# Antibody substitutions against primosomal replication protein N

The target is primosomal replication protein N from Betaproteobacteria, possibly a single domain of it: MLDGELVELDTLRYTPAGVARIALKIRHTSTQQEAGVERKVQCDIPALALGVAAKQASEMQVGQRVRVEGFLAQRSLRITQLVLHINNIILG

The starting antibody Fv, numbered sequentially along its heavy (H:) and light (L:) chains, is: VH: DVQLVESGGGLVQPGGSRKLSCSASGFTFSDYAMHWVRQAPEKGLEWVAYIISTGTVKYYADTVKGRFTISRDDPKNTLFLQMTSLRSEDTAMYYCVRLPDPDDDDFNSFWGQGTTLTVSS VL: DIVMTQATSSVPVTPGESVSISCRSSKSLRDVFGDNNLYWFLQRPGQSPQLLIYRASDRASGVPDRFSGSGSGTAFTLTISRLEAEDVGVYYCMQNIGPIYTFGAGTKLELK

The predicted pose of the binder on its target:
């Protein structure tokens, strides 16, 4: 769903419940149409992976290209910052 | 009314072993990661170890890795630090601590009064 | 390991003055979300440490507004405005960007 370059990768950590957790940032670059005008866009998207996806992401390196599937939601129940919550992440 | 009470310190010979305990009350102990932090006489704070709430993940400072084991008994609200191969540089006040945990959006900190370990011939 | 450096070990102070305490880290403490994982603790004489500041600039509950934190990345400052006699003690910075935690060596504020 989203393609990009892995530009930041935090340390693998664990929630109190023992679930693996890692934060990462994905640089997306594309060409889009906005109001009939072609626009080159780049955005750095903060993302969070849990469980298997977190362990897979932890084996990657900054600079690699990734494909991710996920959804936008708040970082947590208390923190209203929107982040990409990753269901699946693979190289390429 | 959070309370953390350490015990088990005292005088130990070099190469010896000691197990420190910490009794917790005033919060749901099983929900929180717990830490040990030490302070040698007239010195600064040194982080020693932590254990997540499920007990399945533990981290140690390099200065104690391989010699110290952190553990918890959640039904008894108790944190432990098993220390072996003790050295004179392990002489310190040992604090049982709940430190801020961004993985849990927890930005509180609670410290016990400490228990003193002295490693000396 | 991330090294936390507090270059000044002791600062003589007078009540009513403003004082700043510096902390540097060997690596950026800013996480992916933009939070600086930097904390300030105060240990008053004969007491256990207490948390003053989290996320570099947010005051912990019950901490007076004369304590303020600033900085980002690798360089951080705790500023105490209108210092009171009860503010003497040792100030420590701490990082927890992970996986392990480390403290600075401490900066002692002493009355002149």
């Amino acid at each position: 769903m989203l393609d990009g370059e892995l530009v930041e990768l935090d340390t693998l950590r664990y929630t109190p419940a023992g679930v693996a957790r890692i934060a990462l940032k994905i640089r997306h670059t594309s060409t889009q149409q906005e109001a009939g005008v072609e626009r080159k866009v780049q955005c750095d998207i903060p993302a969070l992976a849990l469980g298997v996806a977190a362990k897979q992401a932890s084996e990657m390196q900054v600079g690699q290209r990734v494909r991710v599937e996920g959804f936008l939601a708040q970082r947590s129940l208390r923190i209203t910052q929107l982040v990409l919550h990753i269901n699946n992440i693979i190289l390429g | 009314d959070v309370q953390l009470v350490e015990s088990g310190g005292g005088l130990v010979q070099p190469g010896g072993s000691r197990k420190l305990s910490c009794s917790a009350s005033g919060f749901t102990f099983s929900d929180y990661a717990m830490h040990w932090v030490r302070q040698a006489p007239e010195k600064g704070l040194e982080w020693v170890a932590y254990i997540i709430s499920t007990g399945t993940v533990k981290y140690y400072a390099d200065t104690v890795k391989g010699r110290f084991t952190i553990s918890r008994d959640d039904p008894k609200n108790t944190l432990f630090l098993q220390m072996t191969s003790l050295r004179s540089e392990d002489t310190a006040m040992y604090y049982c601590v709940r430190l801020p945990d961004p993985d849990d959006d927890d930005f509180n900190s609670f410290w016990g009064q400490g228990t003193t370990l002295t490693v000396s011939s | 390991d991330i090294v936390m450096t507090q270059a000044t070990s002791s600062v003589p102070v007078t009540p009513g003055e403003s004082v700043s305490i510096s902390c540097r880290s060997s690596k950026s403490l800013r996480d992916v979300f933009g939070d600086n994982n930097l904390y300030w603790f105060l240990q008053r004489p004969g007491q256990s440490p207490q948390l003053l500041i989290y996320r570099a600039s947010d005051r912990a509950s019950g901490v007076p507004d004369r304590f303020s934190g600033s900085g980002s990345g690798t360089a951080f400052t705790l500023t105490i405005s209108r210092l009171e006699a009860e503010d003497v003690g040792v100030y420590y910075c701490m990082q927890n960007i992970g996986p392990i935690y480390t403290f600075g060596a401490g900066t002692k504020l002493e009355l002149k």

Nothing here is measured in a lab; every structure and outcome is a computed prediction.

## H:T54F/L:F33Q

The starting design is the first template, meaning the best design so far. Its H:T54, in CDR-H2, makes a backbone hydrogen bond with target P16 and rests against A17 (target residues carry no prefix). L:F33, in CDR-L1, lies against A23, P46, L48, R75, Q81 and V83, and its backbone bonds to Q81. What verdict describes the predicted effect of H:T54F/L:F33Q on binding?

Decline, and a large one. The mutant cannot be placed reliably on the target, so its contacts are unknown. Added bulk at H:54 or a polar amide on a largely nonpolar patch could be responsible.

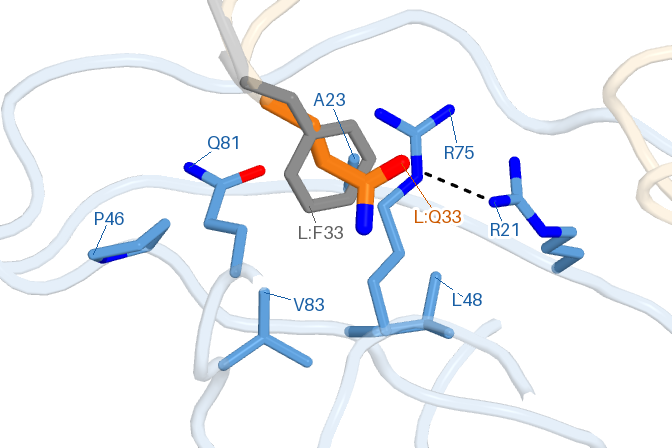
L:F33Q, with the old side chain gray, the new one orange, and target residues including A23, P46 and V83 blue. In every panel, a dashed line is a polar contact in that particular model; the text counts only contacts that most of the models share.

## L:F33Y

L:F33Y adds a hydroxyl to the ring that covers A23, P46 and their neighbors. Is this mutant predicted to gain or lose affinity?

It loses affinity. Tyrosine keeps A23, R75, V83 and the backbone bond, but no longer packs against P46, L48 or Q81. A new contact between L:V32 and E8 does not compensate. The hydroxyl probably fits this patch poorly and shifts the ring.

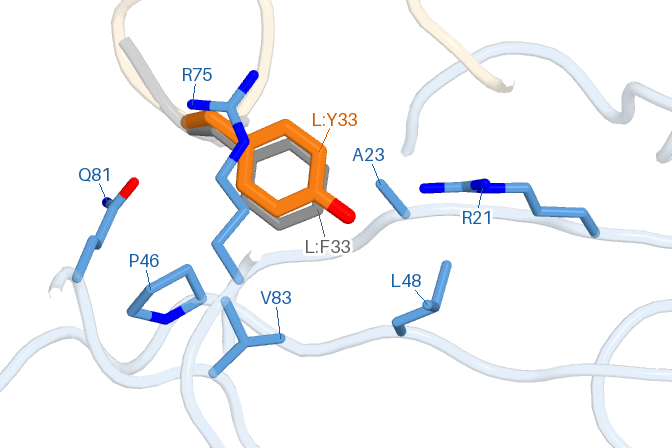
L:F33Y among target residues including A23, P46, L48 and R75.

## H:S53A

H:S53, in CDR-H2, sits against P16 and hydrogen bonds to its backbone. Does H:S53A weaken or strengthen modelled binding?

It strengthens it, and the mutant becomes the template. Alanine still rests on P16 and now bonds to it backbone to backbone. The hydroxyl appears dispensable, and a methyl group may better suit the nonpolar proline ring.

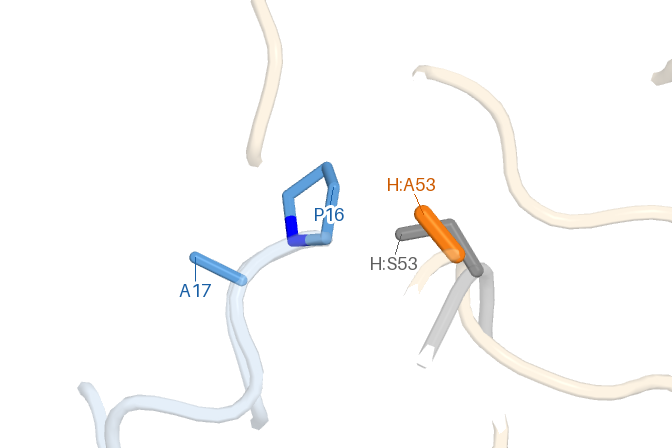
H:S53A beside target P16 and A17.

## H:V57W

H:V57, also in CDR-H2, leans on the target strand residue Y14. Would swapping the template for H:V57W improve predicted binding?

No, it is a setback. Tryptophan meets the same Y14 and finds no further partner. The contacts do not explain the loss, though the large indole may be awkward to accommodate.

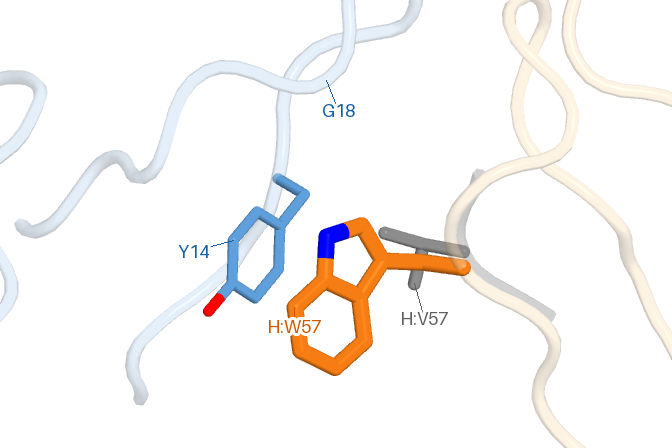
H:V57W near target Y14 and G18.

## H:D31L/L:F33W

H:D31, in CDR-H1, only grazes P16, while L:F33 covers the patch around A23 and V83. True or false: H:D31L/L:F33W is expected to boost affinity?

False; predicted affinity goes down. Leucine stays just as peripheral, and tryptophan keeps the ring's contacts except Q81. The bigger ring may fit less well, but removing the aspartate could also contribute.

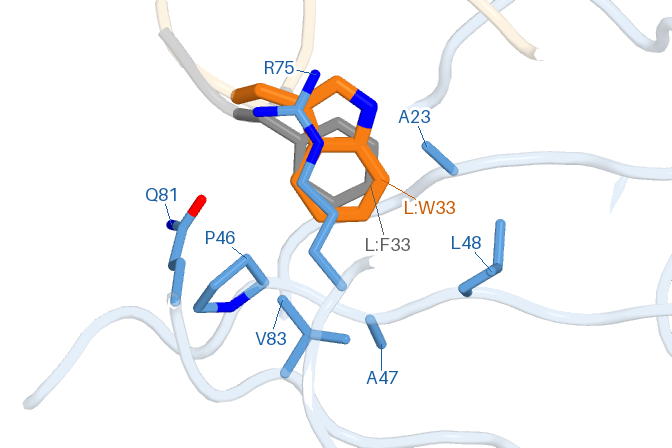
L:F33W with target A23, P46, L48, Q81 and V83 around it.

## H:A33N

H:A33, in CDR-H1, has no consistent contact with the target. What does H:A33N do to computed binding?

Improvement. The substitution joins H:S53A in the template. Asparagine reaches just far enough to brush P16, and may help fill the space beside it, although so light a contact hardly explains the gain.

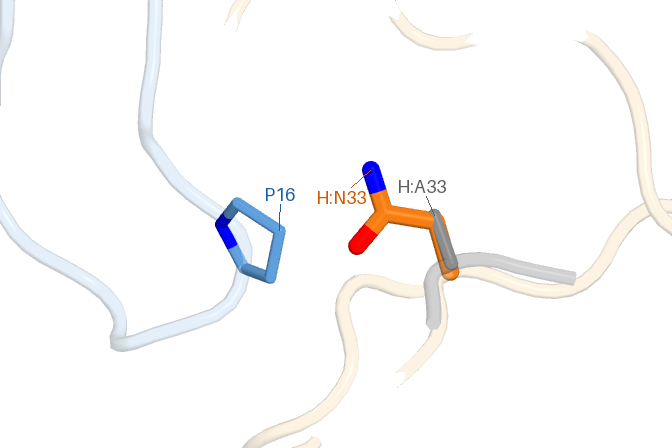
H:A33N next to target P16.

## H:D31N/H:N33Y

H:D31 and the new H:N33 both lie at the fringe of P16. Does H:D31N/H:N33Y gain or lose affinity in the prediction?

It loses affinity, even though tyrosine hydrogen bonds to the Y14 backbone and presses against T15 and P16. H:N31 remains marginal. The ring may crowd its surroundings, or the lost charge may matter: both mutants that replace H:D31 fare worse, but neither isolates it.

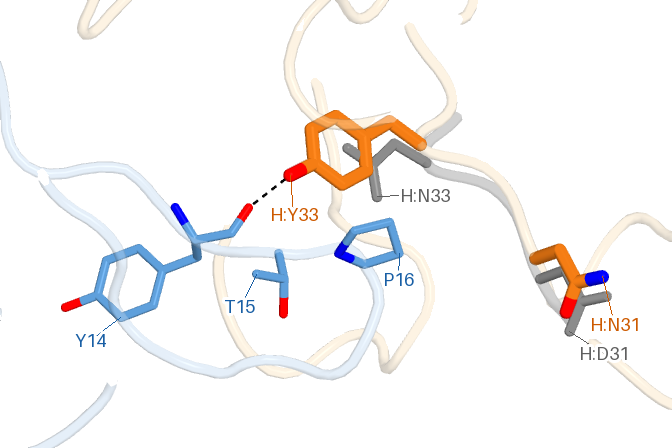
H:D31N/H:N33Y beside target Y14, T15 and P16.

## H:T54R

H:T54 holds the target loop through its backbone bond to P16 and its contact with A17. Is H:T54R predicted to weaken or strengthen binding?

It weakens it. The backbone bond disappears, and arginine only skims P16 and A17. A long, charged side chain probably keeps the two loops from meeting closely.

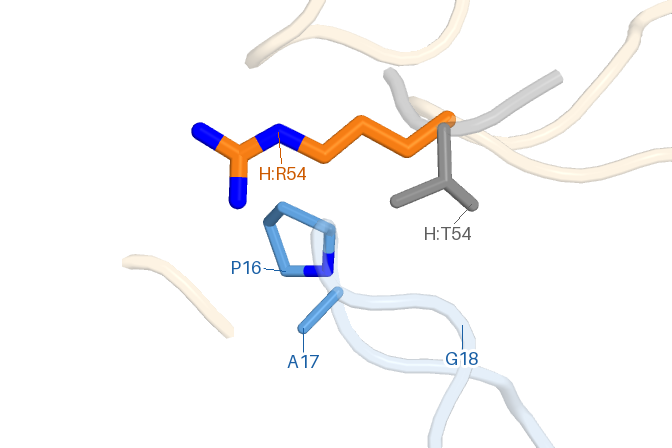
H:T54R at target P16, A17 and G18.

## H:D104L

H:D104, in CDR-H3, also rests on P16. Would H:D104L improve on the template's modelled binding?

No, it is a lateral change, and the template stays. Leucine keeps the P16 contact, so the charge seems inessential. Meanwhile R13 loses its packing with H:D103 and its hydrogen bond to the L:I97 backbone, which might cancel any benefit of a nonpolar side chain.

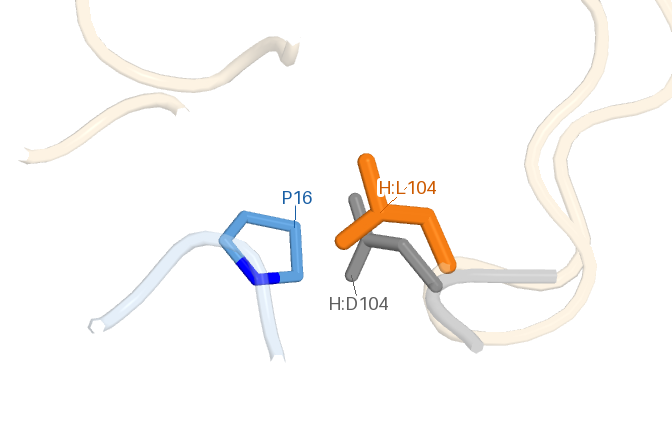
H:D104L against target P16.

## H:F107Y/L:D31S

H:F107, in CDR-H3, makes no lasting target contact, and L:D31, in CDR-L1, lightly touches E8, D10 and R75. True or false: H:F107Y/L:D31S raises computed affinity?

False; it stays about level, and neither substitution is kept. Tyrosine remains away from the target, and serine brushes only D10. Both positions are probably too peripheral for these changes to matter much.

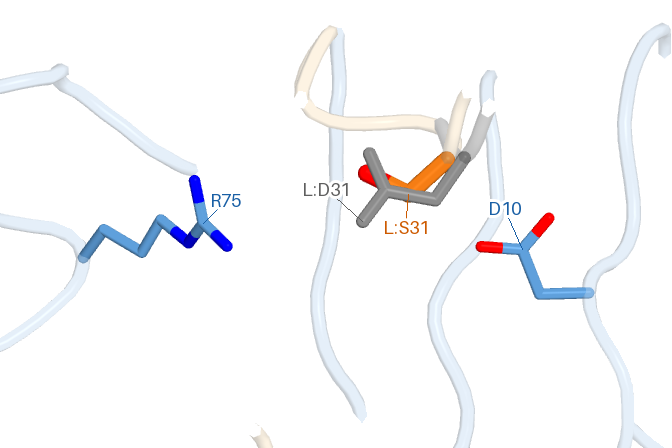
L:D31S near target D10 and R75.

## H:T54I/L:F33M

H:T54 meets P16 and A17, and L:F33 spans the patch from A23 to V83. Which word sums up the predicted effect of H:T54I/L:F33M?

None, so the template stands. Isoleucine, branched like threonine, preserves the backbone bond and the A17 contact. Methionine packs against only R75 and V83, with a backbone bond to Q81, while L:D31 comes near the like-charged D10. A flexible nonpolar chain may be a passable substitute for the ring, though the two substitutions could offset each other.

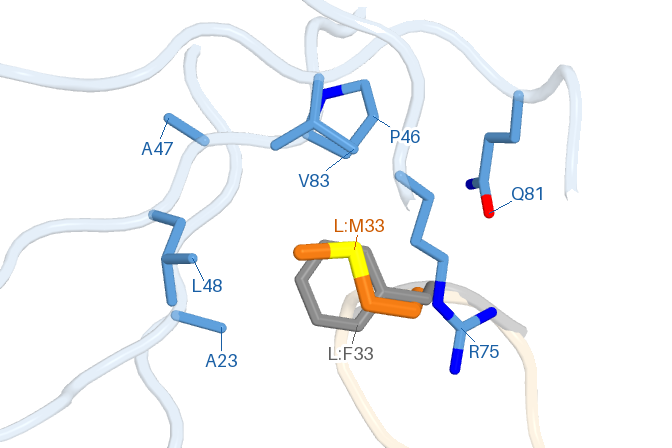
L:F33M among target residues including R75, Q81 and V83.

## H:I52V

In this template H:I52, in CDR-H2, makes only glancing contact with Y14, T15, P16 and G18. Should H:I52V gain or lose affinity, according to the prediction?

It loses affinity. Valine grazes the same residues, so the contacts offer no explanation. The extra carbon of isoleucine may fill a small gap or support the antibody loop.

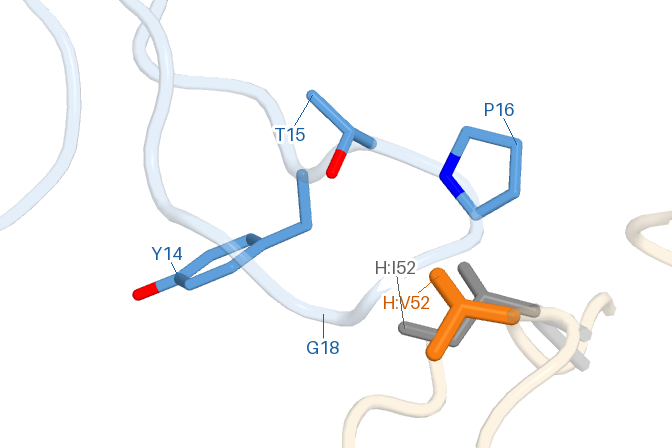
H:I52V beside target Y14, T15, P16 and G18.

## L:F33H

L:F33H puts a smaller, polar ring where phenylalanine meets A23, P46, L48, R75, Q81 and V83. Does modelled binding weaken or strengthen?

It weakens sharply. Only the R75 contact survives. Aromatic character alone is evidently not enough, and the ring nitrogens are likely a poor match for the nonpolar residues here.

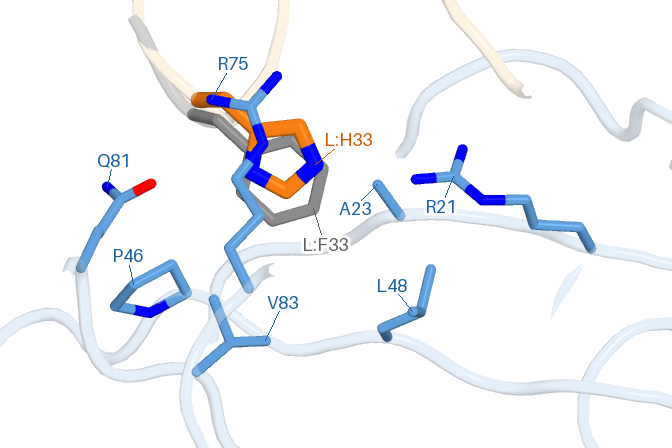
L:F33H with target A23, P46, R75 and V83 nearby.

## H:T54S/L:P99T

H:T54 bonds to the P16 backbone and touches A17, while L:P99, in CDR-L3, just reaches T11. Would replacing the template with H:T54S/L:P99T improve predicted binding?

Yes, it is an improvement, and both substitutions enter the template. Serine keeps the old contacts, and H:T54S aside, the new L:T99 lightly touches T11, L12 and R13. R13 loses its packing with H:D103 and its bond to the L:N96 backbone. A smaller H:54 or a more flexible CDR-L3 might help, but the contacts do not settle which deserves credit.

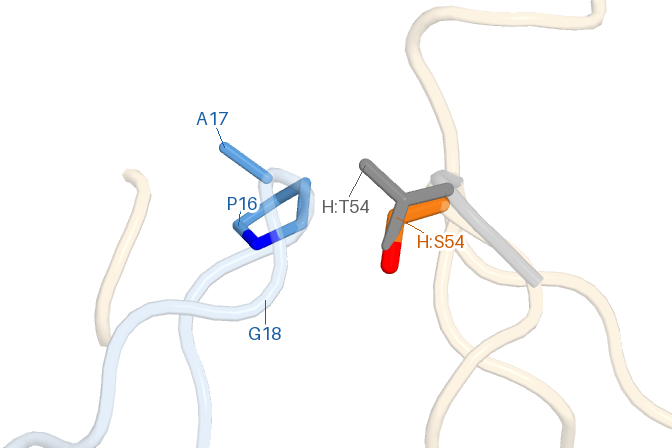
H:T54S at target P16, A17 and G18.

## L:F33P

L:F33 now lies against A23, P46, R75, Q81 and V83, with its backbone bonded to Q81. True or false: L:F33P boosts predicted affinity?

False; it falls steeply. Proline keeps the Q81 bond but packs only against R75. H:D103 regains its packing on R13, while L:V32 loses its backbone bond to K25. Proline is probably too short to cover the patch, and its rigid backbone may disturb its neighbor.

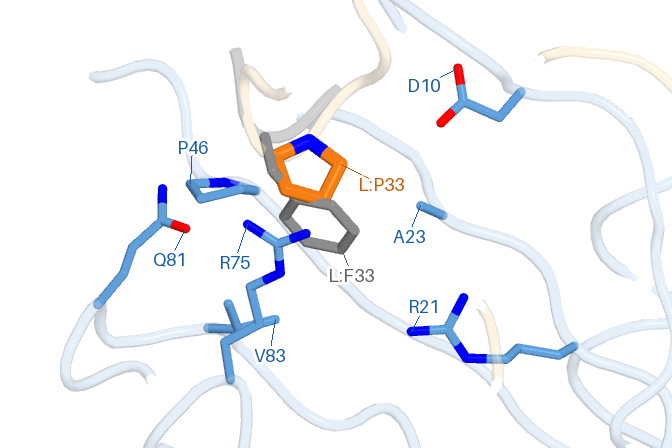
L:F33P among target residues including A23, R75, Q81 and V83.

## The resulting design

The best design carries H:A33N/H:S53A/H:T54S/L:P99T. It is predicted to bind far better than the start, with a confidently modelled interface: VH: DVQLVESGGGLVQPGGSRKLSCSASGFTFSDYNMHWVRQAPEKGLEWVAYIIASGTVKYYADTVKGRFTISRDDPKNTLFLQMTSLRSEDTAMYYCVRLPDPDDDDFNSFWGQGTTLTVSS VL: DIVMTQATSSVPVTPGESVSISCRSSKSLRDVFGDNNLYWFLQRPGQSPQLLIYRASDRASGVPDRFSGSGSGTAFTLTISRLEAEDVGVYYCMQNIGTIYTFGAGTKLELK

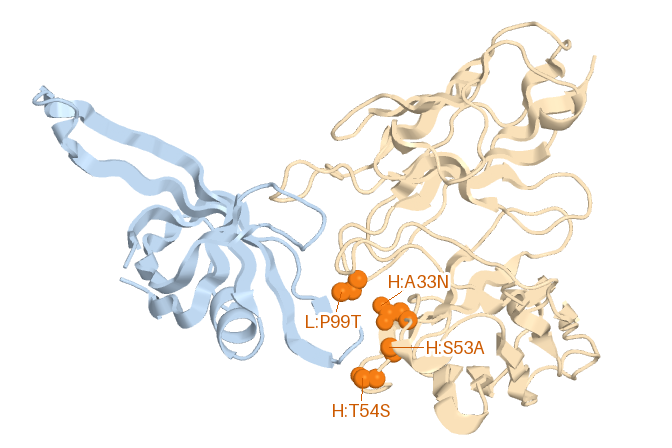
The final complex, with the target pale blue, the binder pale orange, and side chains that differ from the start as orange spheres.

## What does this target want from a binder?

The predictions favor a sizeable nonpolar side chain at L:33, over A23, P46, R75, Q81 and V83. Phenylalanine is not bettered, and methionine is tolerated alongside H:T54I. Tyrosine and especially histidine and proline are disfavored, as are the paired mutants containing tryptophan or glutamine.

Around Y14, P16 and A17, the predictions favor compact residues and a close backbone approach: alanine at H:53, asparagine at H:33, and serine at H:54, tested only together with L:P99T. Arginine at H:54, tryptophan in place of H:V57 and shortening H:I52 all lower predicted affinity. H:104 accepts either aspartate or leucine against P16.

The rest of the modelled interface is untested by substitution. L:V32 nestles among D10, A23, L24, K25 and P46, with backbone bonds to D10 and K25, and the L:I97 backbone bonds to R13. Aspartates form salt bridges with the target's arginines: H:D103 with R13 and R21, H:D105 with R78, and L:D35 with R75. Overall, the predictions favor keeping this nonpolar anchor and acidic rim while making small adjustments near P16, rather than adding bulk for extra contacts.